A nanobody against a RelE/ParE family toxin

A leucine sits on a helix of this target, offering a greasy side chain in a site otherwise rich in aspartates and glutamates. The target is a Microbacterium toxin from a type II toxin-antitoxin system, and the binder is a nanobody. All structures and binding outcomes here are computed, not measured.

Target sequence: MTKKWVRTRTTAETELQSAIAYYLDEGAADAALGLVDEFEAALDAIGSHPTIGSPRLEIELGIPGVRVFALRTYPYVIIYFDTPEFVDVRHVLHSSRDIPNRLAD

Starting nanobody: QVQLQESGGGLVQPGGSLRLSCAASGSDIEGNLVGWYRQAPGKQREPVAISLPWWMSTYAEPVKGRFTISRDNAQNKVYLQMNSLKPEDTAVYYCWLRRLGSPQFSWGQGTQVTVSS

A model of the two together, with the target as the first chain:
């Protein structure tokens, strides 16, 4: 099985760090590590099936290749681009954030 | 069987620095989650820092900006650089290793850090 190369942008890494830190500061270390586990599993799934994420933002915003993958247990979404050569993970955002506005910036 | 051995603890004055080391054997640290917890007298063990296998690190708020976790995959060691130490940093510091997706931790024996005038 051929997996597509998955890369995370510094912005996405910083956003993930903030999400993990949020759970640590709440005294929920198990949740923080569970988020790490689920995020890694999500990247594996995206690398294996780059079209698994929703194309909603590509349709709404006209941005070629953008997809949204919602984590199952945690209220976070992964914003990534499915390019011909690799998957480019750009954001890890809380589900309540104004996602179109963040992408316009 | 994974074994972790901490070292580098000791007595230090407020504002001082210490560098903790953790030597791992029985498993590579590369590809695994590694980190530090601490336990102060009369308190529950609390997280300090987590090093993710893809070079990202996360810190608990009380130590953010003062502590730095790092790895040496070739020597199979994890470090914790502790700067600007405060009396509230006094605790036994534990190194840990955990495989992604596993609920099981491997813990070290702990090293005492005491910050006092």
């Amino acid at each position: 099985m051929t997996k597509k190369w998955v890369r995370t942008r510094t912005t996405a890494e910083t956003e993930l760090q903030s999400a993990i830190a949020y759970y640590l500061d709440e005294g929920a270390a198990d949740a923080a590590l569970g988020l790490v586990d689920e995020f890694e599993a999500a990247l594996d799934a995206i690398g294996s099936h780059p079209t698994i994420g929703s194309p909603r933002l590509e349709i709404e915003l006209g941005i070629p290749g953008v997809r949204v993958f919602a984590l199952r247990t945690y209220p976070y979404v992964i914003i990534y681009f499915d390019t011909p050569e690799f998957v480019d993970v750009r954001h890890v955002l809380h589900s309540s954030r104004d996602i179109p506005n963040r992408l316009a910036d | 069987q994974v074994q972790l051995q901490e070292s580098g603890g000791g007595l230090v004055q407020p504002g001082g620095s210490l560098r903790l080391s953790c030597a791992a054997s029985g498993s590579d640290i590369e590809g695994n989650l590694v980190g530090w917890y601490r336990q102060a007298p009369g308190k529950q063990r609390e997280p300090v820092a987590i090093s993710l296998p893809w070079w990202m690190s996360t810190y608990a708020e009380p130590v953010k900006g003062r502590f730095t976790i790092s790895r040496d995959n070739a020597q199979n060691k994890v470090y914790l650089q502790m700067n600007s130490l405060k009396p509230e940093d006094t605790a036994v510091y534990y190194c840990w290793l955990r495989r992604l997706g596993s609920p099981q931790f491997s813990w070290g024996q702990g090293t005492q850090v005491t910050v006092s005038s």

Numbering runs sequentially along each chain, without an antibody scheme. Residues belong to the binder unless marked as the target's; that leucine is target L33. Each variant is built on the best design so far, called the reference.

Variant 1. Problem: Is this binder improved by L33->W, T58->V, Y59->F and R98->N? Solution: It appears not; predicted binding worsens greatly. No reliable pose emerges. In the reference, L33 of CDR1 touches target V36, T58 of CDR2 meets target I20 and A21, and R98 of CDR3 pairs with target D37. Losing that charge may hurt, but the mutations cannot be separated.

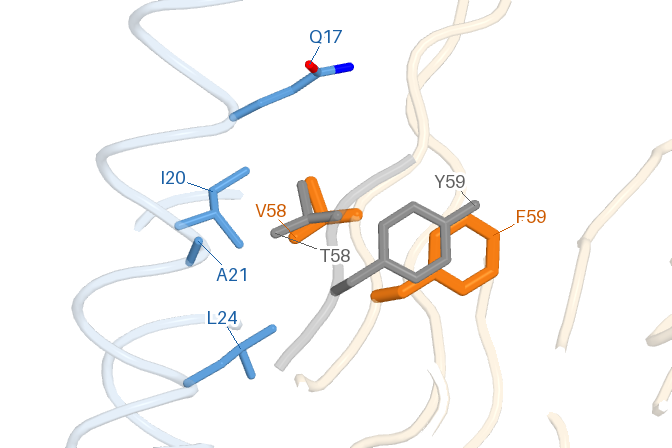
T58->V and Y59->F near target Q17, I20, A21 and L24, with old side chains gray, new ones orange and target residues blue. Here and below, any dashes link polar atoms that lie close in one sampled model; the text follows the consensus of the predictions, so the two can differ.

Variant 2. Problem: Following Y59->A and L100->Y, how does the binder compare with the reference? Solution: It is predicted to bind far worse. Y59 only grazes target A21 and L24 in the reference, while L100 of CDR3 rests against target E40. A tyrosine might crowd that spot, but without a trustworthy pose this is conjecture.

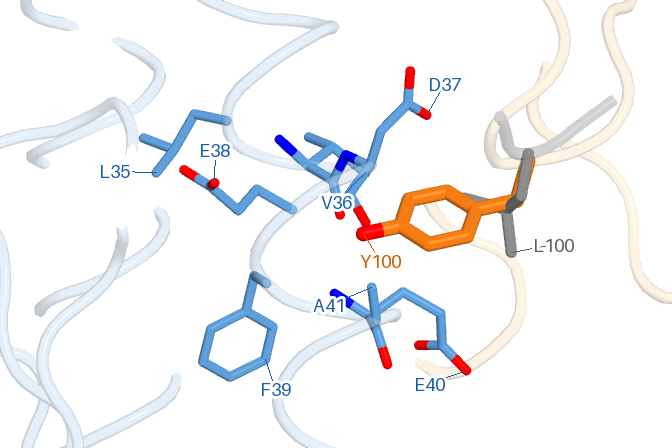
L100->Y, overlaid on the reference pose, near target V36, D37 and E40.

Variant 3. Problem: Do S57->A and Y59->T make a better or a worse binder? Solution: Neither; predicted binding stays comparable. Position 57 in CDR2 hydrogen-bonds to target Q17 through its backbone, which alanine preserves. T59 makes no consistent contact, suggesting that the tyrosine's light touch contributes little.

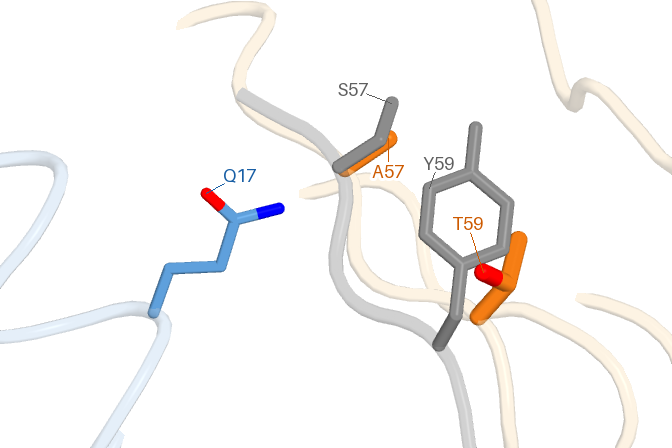
S57->A and Y59->T, shown with target Q17.

Variant 4. Problem: Do L33->N and L100->I improve the predicted affinity? Solution: Yes, it improves, and this becomes the reference. Position 33 trades target V36 for target L33, while I100 only brushes target D37 and E40. Framework Y37 and P47 gain target A29 and G27, respectively. In CDR2, W55 takes over target L16 from M56, and W54 leaves target F39. The gain may reflect this wider resettling.

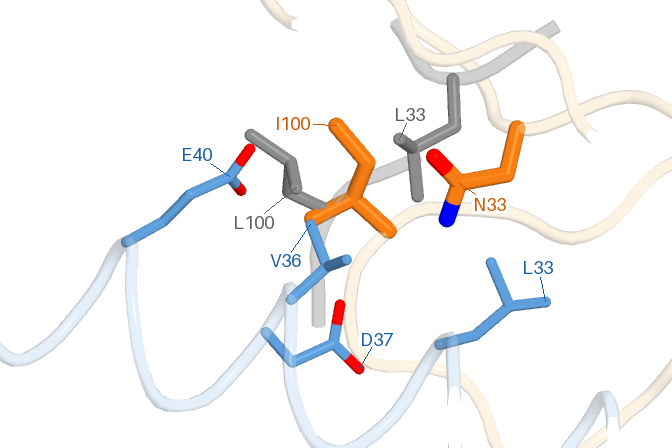
L33->N and L100->I near target L33, V36, D37 and E40.

Variant 5. Problem: Is this binder improved by I50->V, Y59->F, I100->L and F105->E? Solution: It appears not; predicted binding falls sharply, with no dependable pose. In the reference, I50 of CDR2 lies against target L24 and L33, and F105 of CDR3 also covers target L33. Shortening one and charging the other plausibly spoils this hydrophobic cluster.

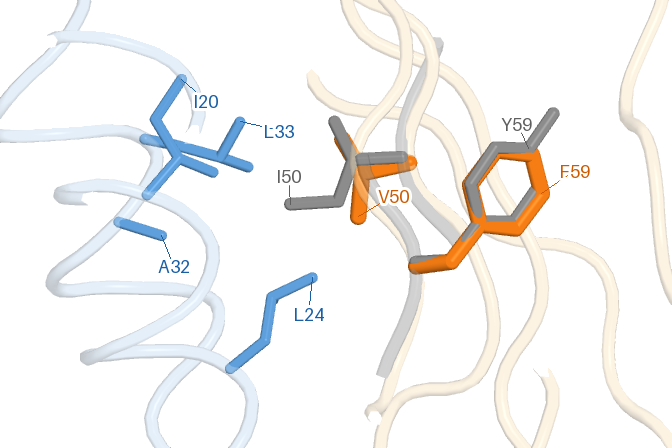
I50->V and Y59->F, overlaid on the reference pose, near target I20, L24, A32 and L33.

Variant 6. Problem: Following I50->V and W55->F, how does the binder compare with the reference? Solution: It is predicted to bind worse. V50 keeps target L24 but no longer reaches target L33. W55 spans target T8, E13, L16, F39, E40 and L43, hydrogen-bonding to that E40. Phenylalanine, smaller and without a donor, settles against target E13, L16, Q17 and I20 instead. Either loss could matter.

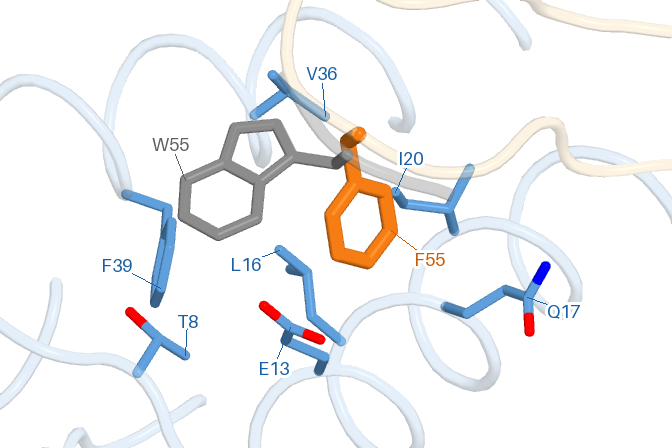
W55->F among target T8, E13, L16, Q17, I20 and F39.

Variant 7. Problem: Do G101->E and F105->K make a better or a worse binder? Solution: A much worse one, by prediction, and no credible pose is found. In the reference, the backbone of G101 in CDR3 hydrogen-bonds to target D37, so a glutamate here may be repelled. Lysine also removes the ring that covers target L33.

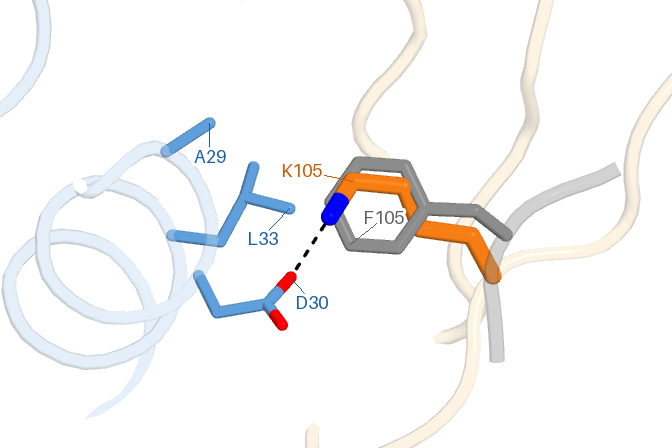
F105->K near target A29, D30 and L33.

Variant 8. Problem: Do N33->S, T58->Q, G101->M and S102->K improve the predicted affinity? Solution: No, it drops steeply. S33 scarcely reaches target L33. Of target Q17, I20, A21 and L24, all touched by T58, glutamine keeps only I20. M101 leans on target D37 without the backbone hydrogen bond, and K102 merely skims it. I50 and W55 also lose contacts, so the damage looks widespread.

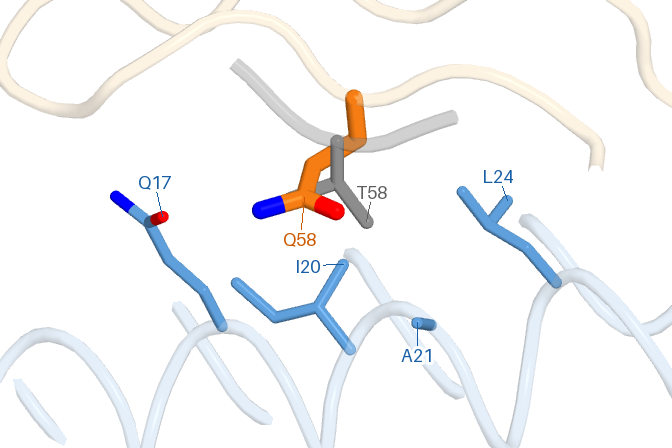
T58->Q near target Q17, I20, A21 and L24.

Variant 9. Problem: Is this binder improved by W55->Y, R98->G, I100->S and F105->L? Solution: It appears not; predicted binding is far weaker. Every side chain shrinks, including the broad W55 and two that cover target L33, and R98's salt bridge to target D37 becomes impossible. With no reliable pose, blame cannot be apportioned.

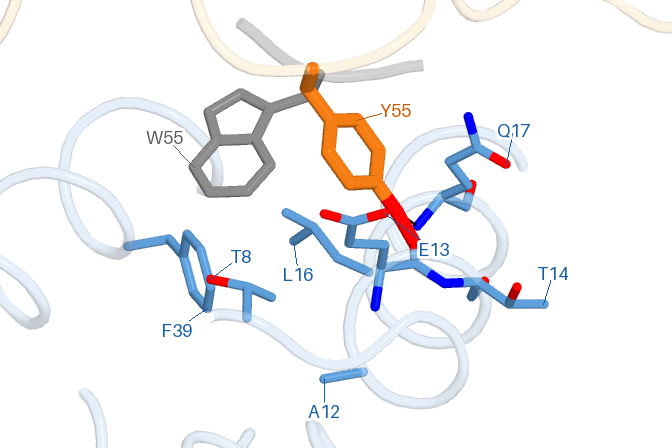
W55->Y near target T8, E13, L16, Q17 and F39.

Variant 10. Problem: Following L52->G and S57->N, how does the binder compare with the reference? Solution: It is predicted to bind far worse. N57 keeps the backbone bond to target Q17, but glycine gives up the contact between CDR2's L52 and target V36. W55 shifts from target T8, E13 and L16 toward target I20 and L33, perhaps into the vacated space. A new hydrogen bond from W54 to target E40 does not compensate.

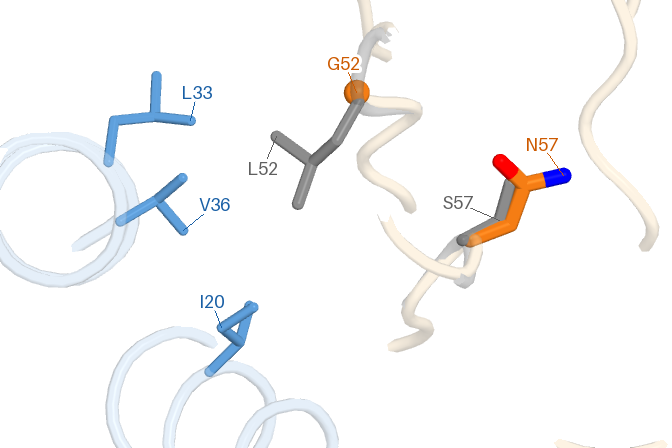
L52->G and S57->N, shown with target I20, L33 and V36.

Variant 11. Problem: Do W55->Y and M56->P make a better or a worse binder? Solution: A worse binder, as modelled. Tyrosine retains the hydrogen bond to target E40 and adds target V36, but loses target T8, E13 and L43, suggesting that ring size matters too. Proline keeps only target Q17 of methionine's partners, while S57 and T58 lose their hold on that residue.

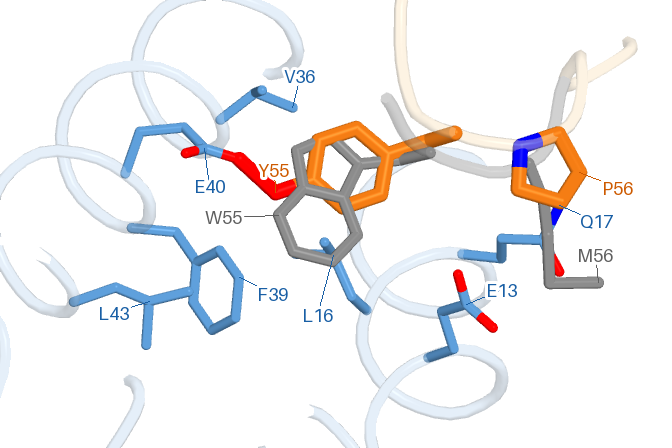
W55->Y and M56->P near target E13, L16, Q17, F39, E40 and L43.

Variant 12. Problem: Do N33->R and Y59->I improve the predicted affinity? Solution: Yes, it improves, and both are carried forward. Arginine still lies against target L33 and adds salt bridges to target D37 and E40. Its long, positively tipped chain suits a leucine bordered by acids. That is the likelier source of the gain, since I59 only grazes target L24 and T58 loses target Q17.

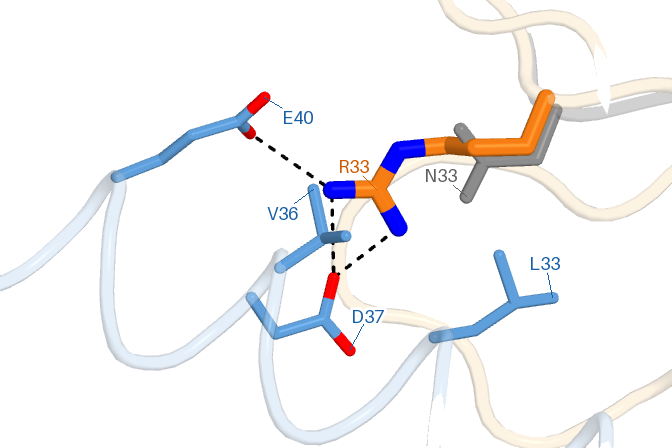
N33->R near target L33, V36, D37 and E40.

Variant 13. Problem: Is this binder improved by M56->P and I59->Y? Solution: It appears not; predicted binding hardly changes, and the reference stands. Proline keeps target E13 while giving up target T14 and Q17, and position 59 still just brushes target L24. Proline is tolerated here, which points toward W55->Y as the trouble in variant 11.

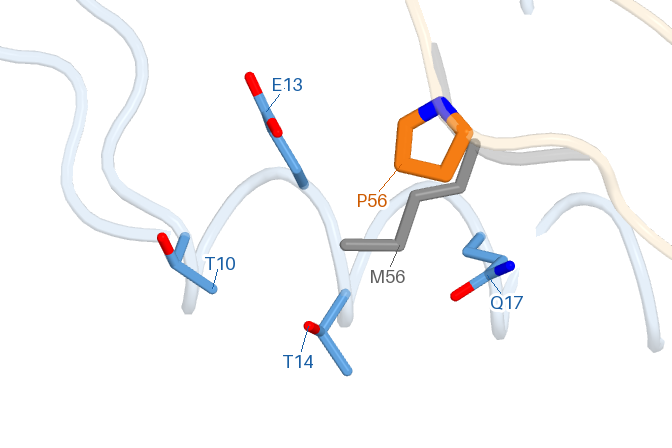
M56->P near target T10, E13, T14 and Q17.

Variant 14. Problem: Following M56->P, I59->Y, W96->F and I100->K, how does the binder compare with the reference? Solution: It is predicted to bind better and becomes the reference. Where isoleucine hardly reaches target E40, K100 lies against it and forms a salt bridge. F96 in CDR3 keeps the tryptophan's contact with target L33, and T58 regains target Q17. P56 and Y59 touch lightly and are neutral together in variant 13, so the gain probably comes from K100, F96 or both.

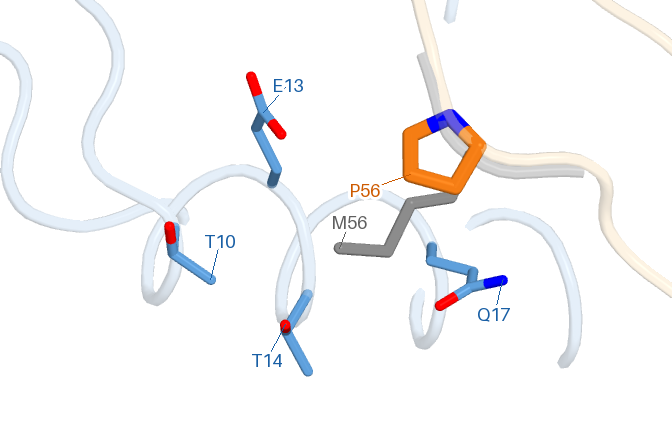
M56->P, shown with target T10, E13, T14 and Q17.

Variant 15. Problem: Do I50->L, L52->I, P56->V and F105->Y make a better or a worse binder? Solution: A worse binder is predicted. L50 adds target A29, I52 adds target I20 and L33, and V56 rests on target Q17. Y105 hydrogen-bonds to target D30, which R98 also engages. Yet W55 loses target T8 and L43, and S57 its backbone bond. Those losses may outweigh the additions.

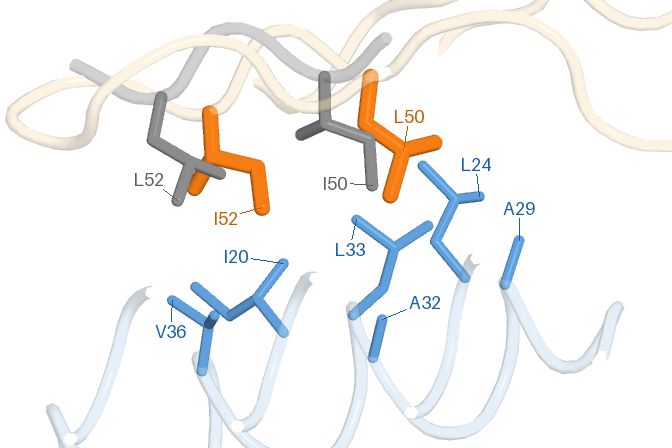
I50->L and L52->I near target I20, L24, A29, L33 and V36.

Variant 16. Problem: Do T58->W and F105->Y improve the predicted affinity? Solution: No, it drops heavily. Y105 and R98 again engage target D30. W58 keeps target L24 and hydrogen-bonds to target D25, but abandons target Q17, I20 and A21. Framework Y37 loses target A29, and P47 loses target L24 and G27, as though the bulky ring pries that edge away.

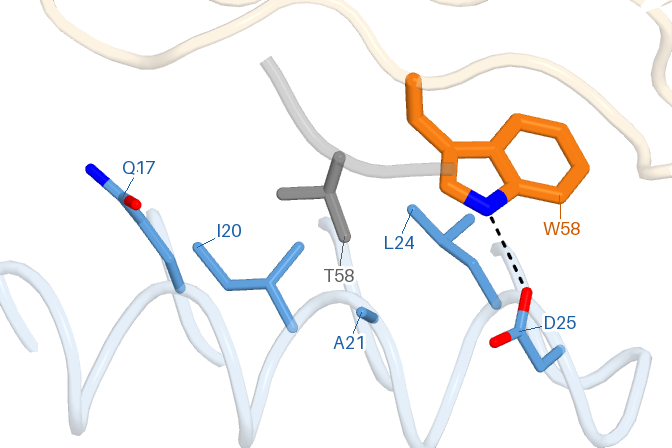
T58->W near target Q17, I20, A21, L24 and D25.

The best design overall is variant 14, predicted to bind far better than the start, with a confidently modelled interface. Its net mutations are L33->R, M56->P, W96->F and L100->K.

Final nanobody: QVQLQESGGGLVQPGGSLRLSCAASGSDIEGNRVGWYRQAPGKQREPVAISLPWWPSTYAEPVKGRFTISRDNAQNKVYLQMNSLKPEDTAVYYCFLRRKGSPQFSWGQGTQVTVSS

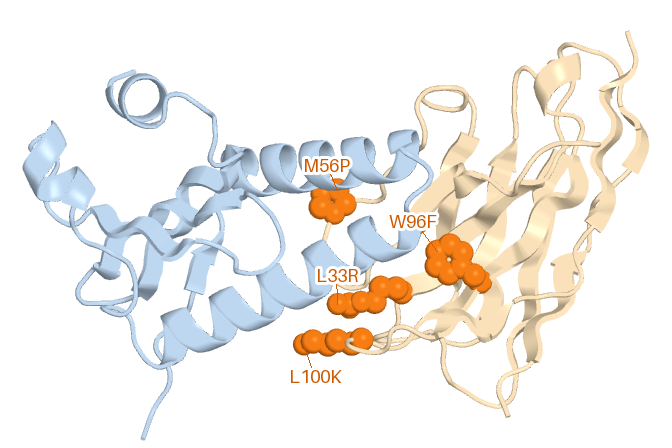
The whole final complex, target pale blue and binder pale orange, with side chains that differ from the start as orange spheres.

What does this target want? The predictions favor hydrophobic cover for its L24, L33 and V36, supplied by I50, L52, F96 and F105, with framework Y37 and P47 against target A29. They favor long, positive side chains at 33, 98 and 100, facing target D37 and E40. They also favor tryptophan at 55, reaching from target T8 to L43, a compact threonine at 58, and backbone hydrogen bonds from S57 and G101. Positions 56 and 59 look more forgiving.

Though the evidence comes from combined mutations, the predictions argue against smaller rings at 55, shortening 50 or 52, bulk at 58 or 101, charge at 105, and removing R98. New contacts seem a poor trade when they unseat W55 or the framework edge.